# Antibody contacts on a HicA family toxin

An arginine-rich surface poses an awkward chemical problem: its side chains are charged at the tip, greasy along the stem and free to move. This site on a type II toxin-antitoxin system HicA family toxin combines such residues with a helix end, exposed strands and a short loop. The binder is an antibody Fv. Structures and effects on binding are all computed estimates, and none has been measured.

Target sequence: MPWCESSPVARGKLRVLSGQEVCLILERHGFRRLRQRGSHIVMQGVSPAGKTTTVPVPNHKELRTGTLLSIIRQSGVPRSEFEERPRRVEYRGEVPLRR

Starting Fv: VH: QVQLVQSGAEVQKPGASVKVSCKASGYTFTGNLINWVRQATGQGLEWMGWMRIDYGPTGYAQKFQGRVTLTRNTSISTAYMELTSLRSEDTAVYYCATYDLKNKRSGWVFAYWGQGTLVTVSS VL: DIQLTQSPSSLSASVGDSVTITCRASQGIDDLLAWYQQRPGKVPEVLIYAADKLQSGVPSRFSGSGSGTDFTLTISSLQPEDVATYYCQKYDPTSSTFGQGTRLEIK

Structure prediction before any mutation:
């Protein structure tokens, strides 16, 4: 990279996630499932501003990118929680296929 | 095996302050909240406020706004409730409480309670 | 602010009876209501969440109903260990309110 990132937070690629996987991420950040309403799981938690926020999550096997971005925005959970792990920076000769 | 263990009983004079601690153990879930509830002898439960134990915002019931302060020390998993300008009607058992960490569909009910801390305010 | 009013304030009943305790909210709260039991000298314990869902480990003789503003807790086939004060709670992660309590005695 011509400009070295000075922060560990780099904007990465969003993961391909199911509704259930998104709910698990939200639960790690203190959201709880209130109910399922049709095809949506109603998640509720506390925003960074300290307000109750309710986020509907489609219970689909794969969420569209726009839907995922909307959930990130509504929930206030850091985008990095929904991103693919960045590759290690200290070695660039050969990137391991796993780990 | 979530446990909330509170500091011991306190006796204070009117106008003083009290600080009650609540140490959480078996508590590994990020984003969980600690709530404070008091109960005067022979009286009902009275919610005082909430705090996120790992970081971030706090909130207070309007009745206690300006007199109660919630703080934390995350390195020892301990929450604190400080009540200032004490009066005799502040004599109560003070509880910390949190949500059911296993049943995440139970909403925001207080499934785990500390043992309570008696605060007596008398001349 | 939402207020919760319980009825009755106290009651006395016999082992084996059924009793009903009501909780009325000053405005609609959907199903965001819990019931707690507090036995003498003990901390409160959850009985019911989401108006009608039984907490794990609670005997099936406890049941809840209602939505909106009017809620009930029913205790069927009362047992001696049911001597307690019962509270309803409107819950929200940033705000909470308790009813004033209903004291149950077994005669």

HC and LC mark the binder's heavy and light chains, and residues without either label belong to the target. Numbering is sequential along each chain rather than by an antibody scheme. Each candidate is built on the running best, initially the starting Fv.

## CDR-H3 and CDR-L3 along the strands

The candidate with glutamate in place of HC Arg105 is set against the running best, and its predicted binding is superior. The original arginine lies against Arg33, bringing like charges together. Glutamate keeps the packing and forms a salt bridge, so the gain probably comes from turning repulsion into attraction. This edit is carried forward.

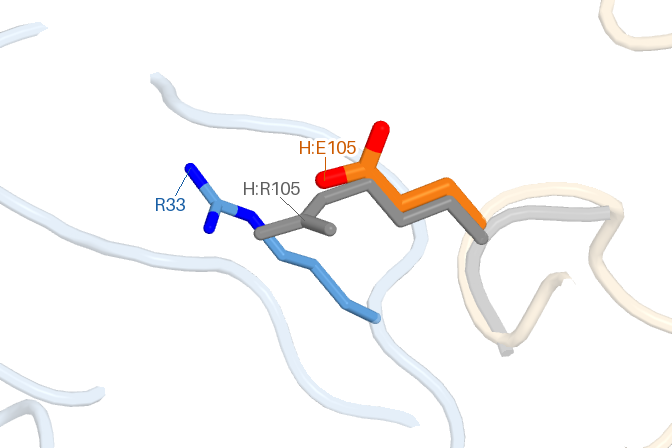
Glutamate in place of HC Arg105 beside Arg33, with the old side chain gray, the new one orange and target residues blue. Here and below, any dashes link polar atoms that lie close in one sampled model; the description keeps to bonds found in a majority of the models.

With isoleucine in place of LC Thr94, predicted affinity declines. Threonine touches Val46 and Lys51 and hydrogen-bonds to Thr52. Isoleucine branches similarly but lacks the hydroxyl, and it retains only Val46, while LC Asp92 also lets go of Thr52. The loss of these polar contacts is a plausible cause, and threonine stays.

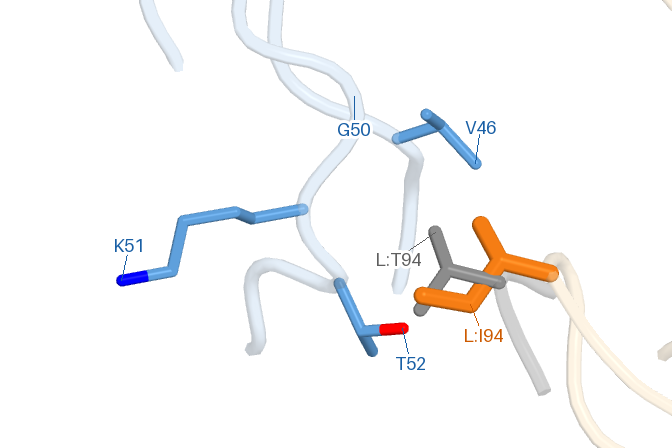
Isoleucine in place of LC Thr94, with Val46, Gly50, Lys51 and Thr52.

Tryptophan in place of HC Gly107, phenylalanine in place of HC Trp108 and isoleucine in place of LC Thr94 together send predicted affinity sharply down. The new tryptophan spreads over Glu27 and Gly30 through Arg32, but the pose shifts, and Arg32 loses its hydrogen bonds to HC Asp100, Asn103, Ser106 and position 107. Phenylalanine at HC 108 still meets Arg32 but no longer reaches Gln44 or Gly45. Added packing seems a poor trade for that network, though no single edit can be blamed. All are dropped.

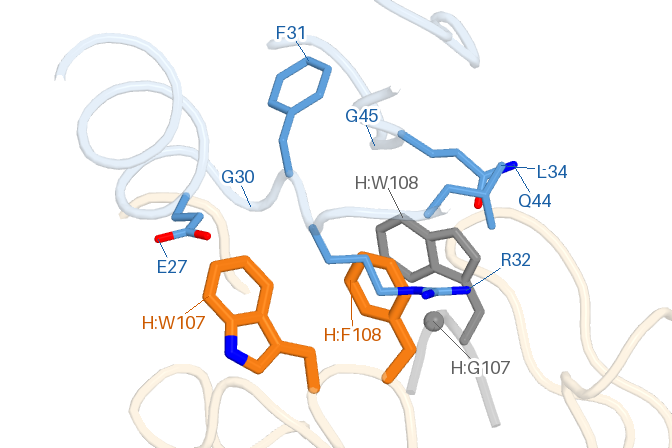
Tryptophan in place of HC Gly107 and phenylalanine in place of HC Trp108, with Glu27, Gly30, Arg32, Gln44 and nearby residues.

## The helix end and the Arg32 region

The predicted outcome of phenylalanine in place of HC Arg52, arginine in place of HC Pro57 and asparagine in place of HC Tyr99 is a large loss. Phenylalanine rests on His29 and Gly30 but cannot donate arginine's hydrogen bond to the His29 backbone. HC 57 moves from Gly50 to Pro48, and HC 99 only grazes Arg32 in either form. Arg32 exchanges its bonds to the HC Asp100 and Asn103 backbones for partners in CDR-H1, apparently without making up the difference. The running best is unchanged.

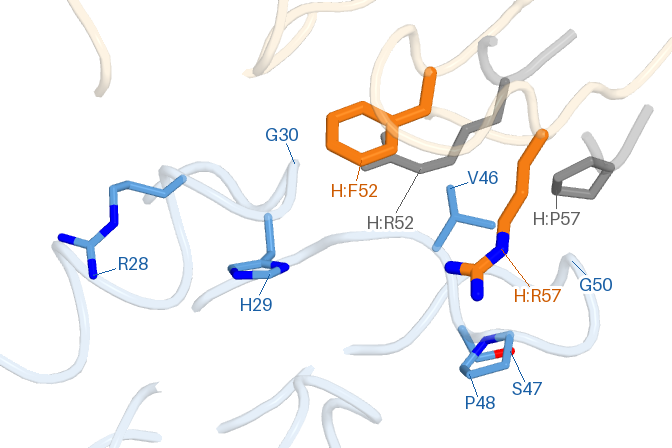
Phenylalanine in place of HC Arg52 and arginine in place of HC Pro57, with His29, Gly30, Val46, Pro48, Gly50 and their neighbours.

Given isoleucine in place of both HC Lys104 and HC Gly107, plus phenylalanine in place of HC Trp108, the candidate is expected to fall far short of the running best. Beforehand, HC Lys104 pairs with Glu27, the HC Gly107 backbone bonds to Arg32, and HC Trp108 bonds to Gln44. The edits remove a charge and a ring NH and add bulk to the loop. No reliable placement emerges, so new contacts cannot be read, and the set is discarded.

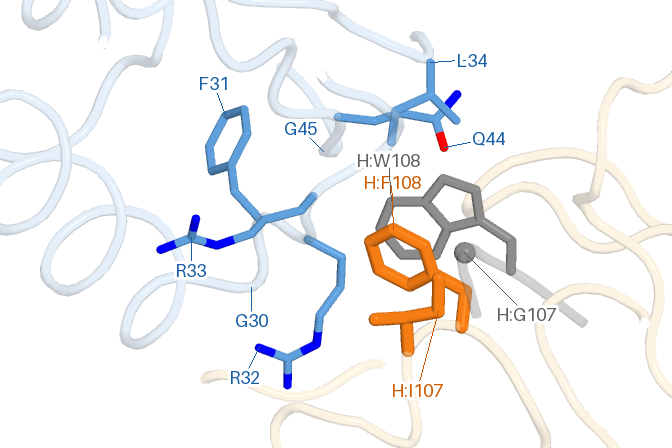
Isoleucine in place of HC Gly107 and phenylalanine in place of HC Trp108, with Gly30 through Leu34, Gln44 and Gly45.

## Around Val46 and Pro48

Where phenylalanine is put in place of LC Pro93, modelled affinity drops steeply. Proline sits against Val46 and Thr52. Phenylalanine reaches Gln44 and Gly45 and adds a backbone hydrogen bond to Gln44, but it leaves Val46, and LC Asp92 loses Thr52. Proline's compact ring and constrained backbone may fit this spot better than a projecting aromatic, and it is retained.

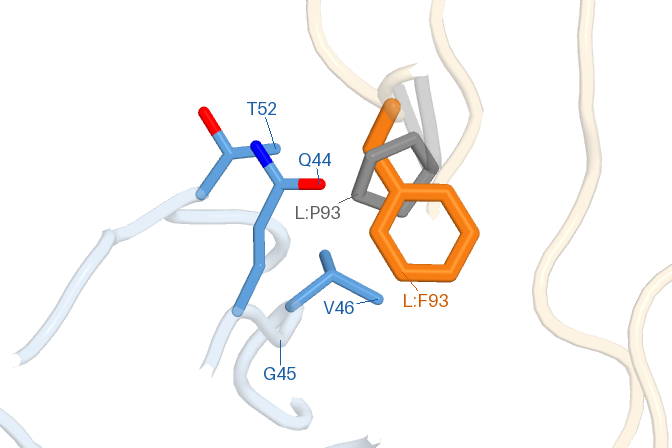
Phenylalanine in place of LC Pro93, with Gln44, Gly45, Val46 and Thr52.

Threonine in place of HC Pro57 gives predicted binding indistinguishable from the running best. Proline touches Gly50, whereas threonine meets Pro48 and Ala49 and hydrogen-bonds to the Pro48 backbone. HC Arg52 and Tyr55 also gain contacts on this stretch, while CDR-L3 gives up packing on Lys51 and Thr52. The changes may simply cancel, and the edit is not adopted.

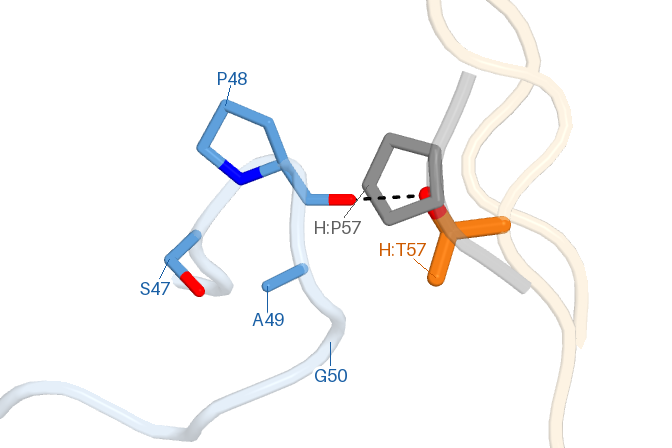
Threonine in place of HC Pro57, with Ser47, Pro48, Ala49 and Gly50.

For phenylalanine in place of HC Leu33, in CDR-H1, computed affinity improves. Leucine scarcely reaches Val46, while the longer, flat ring settles against it, probably covering more of its hydrophobic surface. HC Arg52 gains a bond to the Val46 backbone and HC Tyr55 meets Pro48, but both also happen in candidates that fare no better. The gain comes despite LC Asp92 and Pro93 parting from Thr52, and this candidate becomes the running best.

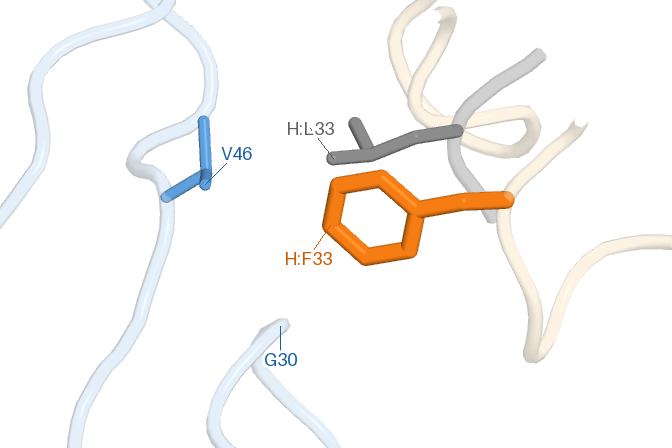
Phenylalanine in place of HC Leu33, with Gly30 and Val46.

Tryptophan in place of HC Tyr55 moves predicted affinity down. Either ring lies on Pro48, so the larger one finds no new partner. The contacts do not explain the loss, and tyrosine stays.

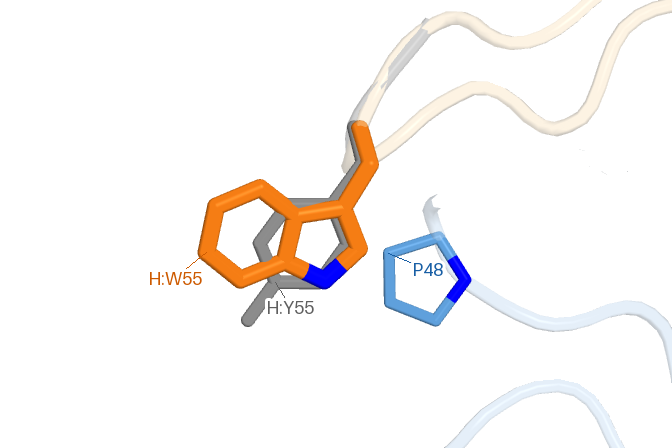
Tryptophan in place of HC Tyr55, with Pro48.

## Heavy-chain loops facing the helix

Leucine in place of HC Arg52, glycine in place of HC Lys104 and lysine in place of HC Gly107 result in a large predicted loss. Leucine cannot make arginine's bonds to the His29 and Val46 backbones and hardly touches the target. Glycine forfeits the Glu27 salt bridge, although it makes a backbone bond with Arg33. The new lysine finds no stable partner, and Arg32 loses its bonds to HC 107 and Asp100. Even the salt bridge between LC Asp31 and Arg35 goes. The damage cannot be divided among the edits, and none is kept.

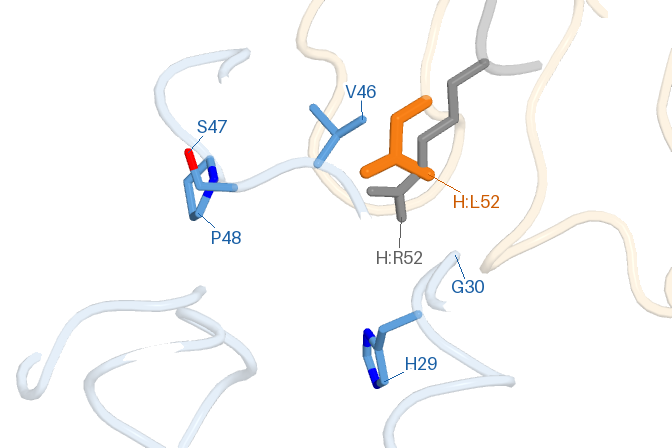
Leucine in place of HC Arg52, with His29, Gly30, Val46, Ser47 and Pro48.

Given tyrosine in place of HC Gly31, the candidate is expected to roughly equal the running best. Glycine has no lasting contact, while tyrosine reaches Arg28, and HC Phe33 and Arg52 pick up Gly30. Resting on a flexible arginine at the rim may be worth little. Glycine remains.

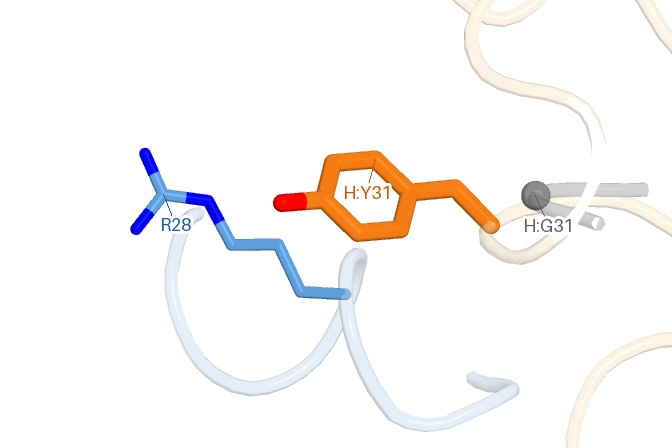
Tyrosine in place of HC Gly31, with Arg28.

## CDR-H2 and CDR-L3 flanking the target's loop

Where valine is put in place of HC Tyr55, threonine in place of HC Pro57 and glycine in place of LC Asp92, predicted affinity climbs. Valine keeps the Pro48 contact with less bulk, and threonine gives up Gly50 while bonding to the Pro48 backbone. LC 92 has no stable contact before or after. HC Phe33 and Arg52 close in on the helix end, though HC Ser106 loses its bond to Arg32. Smaller side chains may let CDR-H2 seat more closely, but threonine alone was neutral in an earlier background, and the credit belongs to the set. All three edits are carried forward.

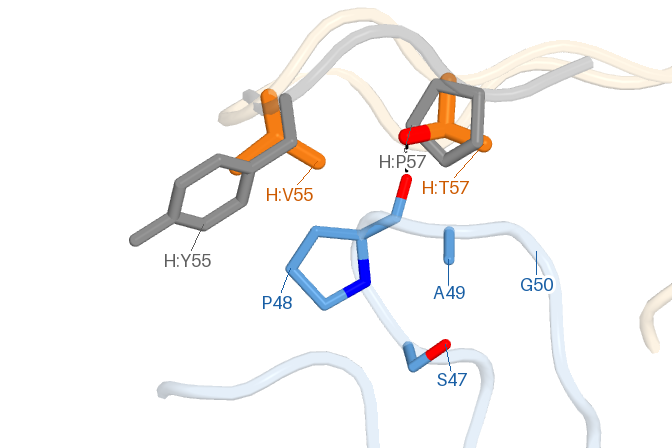
Valine in place of HC Tyr55 and threonine in place of HC Pro57, with Ser47, Pro48, Ala49 and Gly50.

## The strand face from Arg32 to Val46

Set against the running best, the candidate with tyrosine in place of LC Leu32 is far inferior in predicted binding. Leucine only brushes Leu34 and Arg35, yet with tyrosine the Fv has no dependable position on the target. Light contact need not mean spare room: the ring may crowd the strand or disturb CDR-L1, whose aspartates pair with target arginines. Leucine is kept.

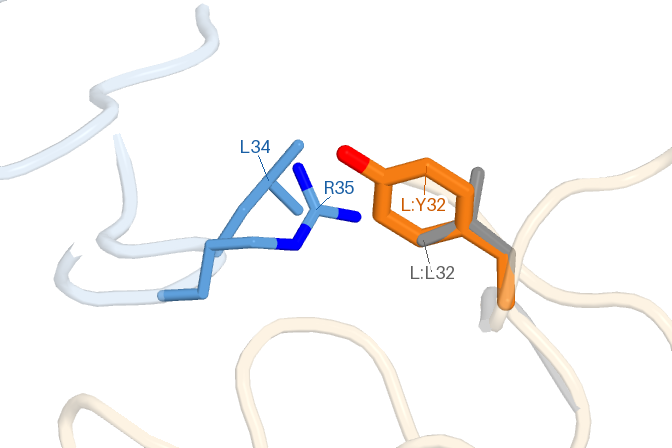
Tyrosine in place of LC Leu32, laid onto the earlier design's pose, with Leu34 and Arg35.

With glutamine in place of HC Trp108, expected affinity declines severely. Tryptophan spans Arg32, Gln44 and Gly45 and hydrogen-bonds to Gln44. Glutamine can also donate a hydrogen bond but offers no broad, flat face, and the modelled complex becomes uncertain. This single edit suggests that the indole is an anchor, and it stays.

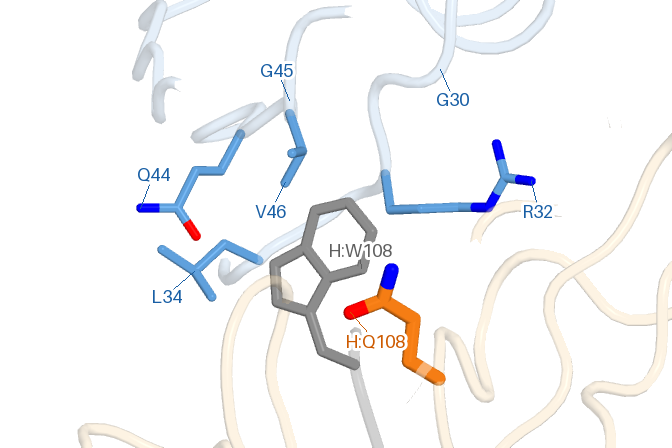
Glutamine in place of HC Trp108, with Arg32, Gln44, Gly45, Val46 and nearby residues.

Tyrosine in place of LC Pro93 takes predicted affinity far down. Proline now nestles against Gln44 and Val46, while tyrosine yields no trustworthy arrangement. As with phenylalanine, extra bulk or the loss of proline's backbone constraint could be responsible. The edit is dropped.

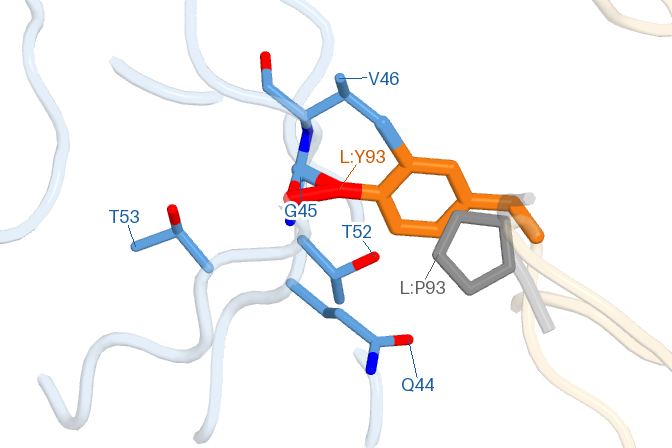
Tyrosine in place of LC Pro93, with Gln44, Gly45, Val46, Thr52 and Thr53.

## What the site asks of a binder

The best design overall carries HC Phe33, Val55, Thr57 and Glu105 with LC Gly92. It has a confidently modelled interface and is predicted to bind far better than the starting Fv.

Final Fv: VH: QVQLVQSGAEVQKPGASVKVSCKASGYTFTGNFINWVRQATGQGLEWMGWMRIDVGTTGYAQKFQGRVTLTRNTSISTAYMELTSLRSEDTAVYYCATYDLKNKESGWVFAYWGQGTLVTVSS VL: DIQLTQSPSSLSASVGDSVTITCRASQGIDDLLAWYQQRPGKVPEVLIYAADKLQSGVPSRFSGSGSGTDFTLTISSLQPEDVATYYCQKYGPTSSTFGQGTRLEIK

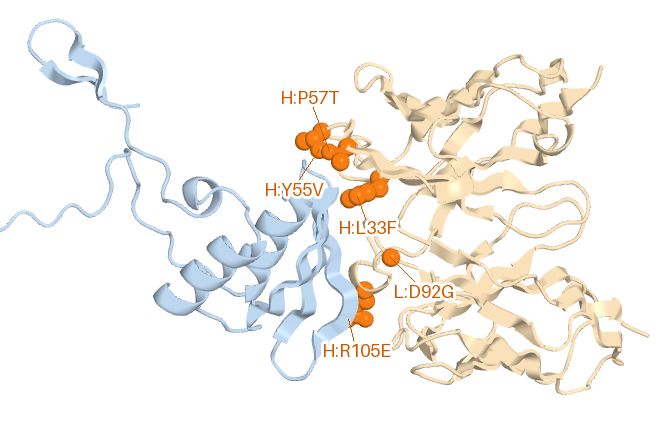
The whole final complex, with the target pale blue, the binder pale orange and side chains that differ from the start as orange spheres.

The predictions favor a core built on Arg32, Gln44 and Val46. HC Trp108 supplies a broad aromatic face and a hydrogen bond, while HC Tyr99 packs on Arg32 and the HC Asp100 and Gly107 backbones bond to it. Val46 is enclosed by HC Phe33 and Trp50 and LC Pro93 and Thr94. HC Arg52 donates hydrogen bonds to the His29 and Val46 backbones, and compact HC Val55 and Thr57 suit Pro48.

Around that core, the favored design matches charge: LC Asp30 and Asp31 face the Arg35 and Arg37 patch, and HC Lys104 faces Glu27. Glutamate is preferred to arginine at HC 105, although its bridge to Arg33 is not among the final contacts.

The predictions argue against aromatics at LC 32 and LC 93, tryptophan at HC 55, isoleucine at LC 94 and giving up HC Trp108. Every candidate that replaces HC Arg52, Lys104 or Gly107 also fares much worse, though those edits appear only in combination. Extra contact alone is a poor guide, especially when it comes at the expense of the backbone hydrogen bonds to Arg32.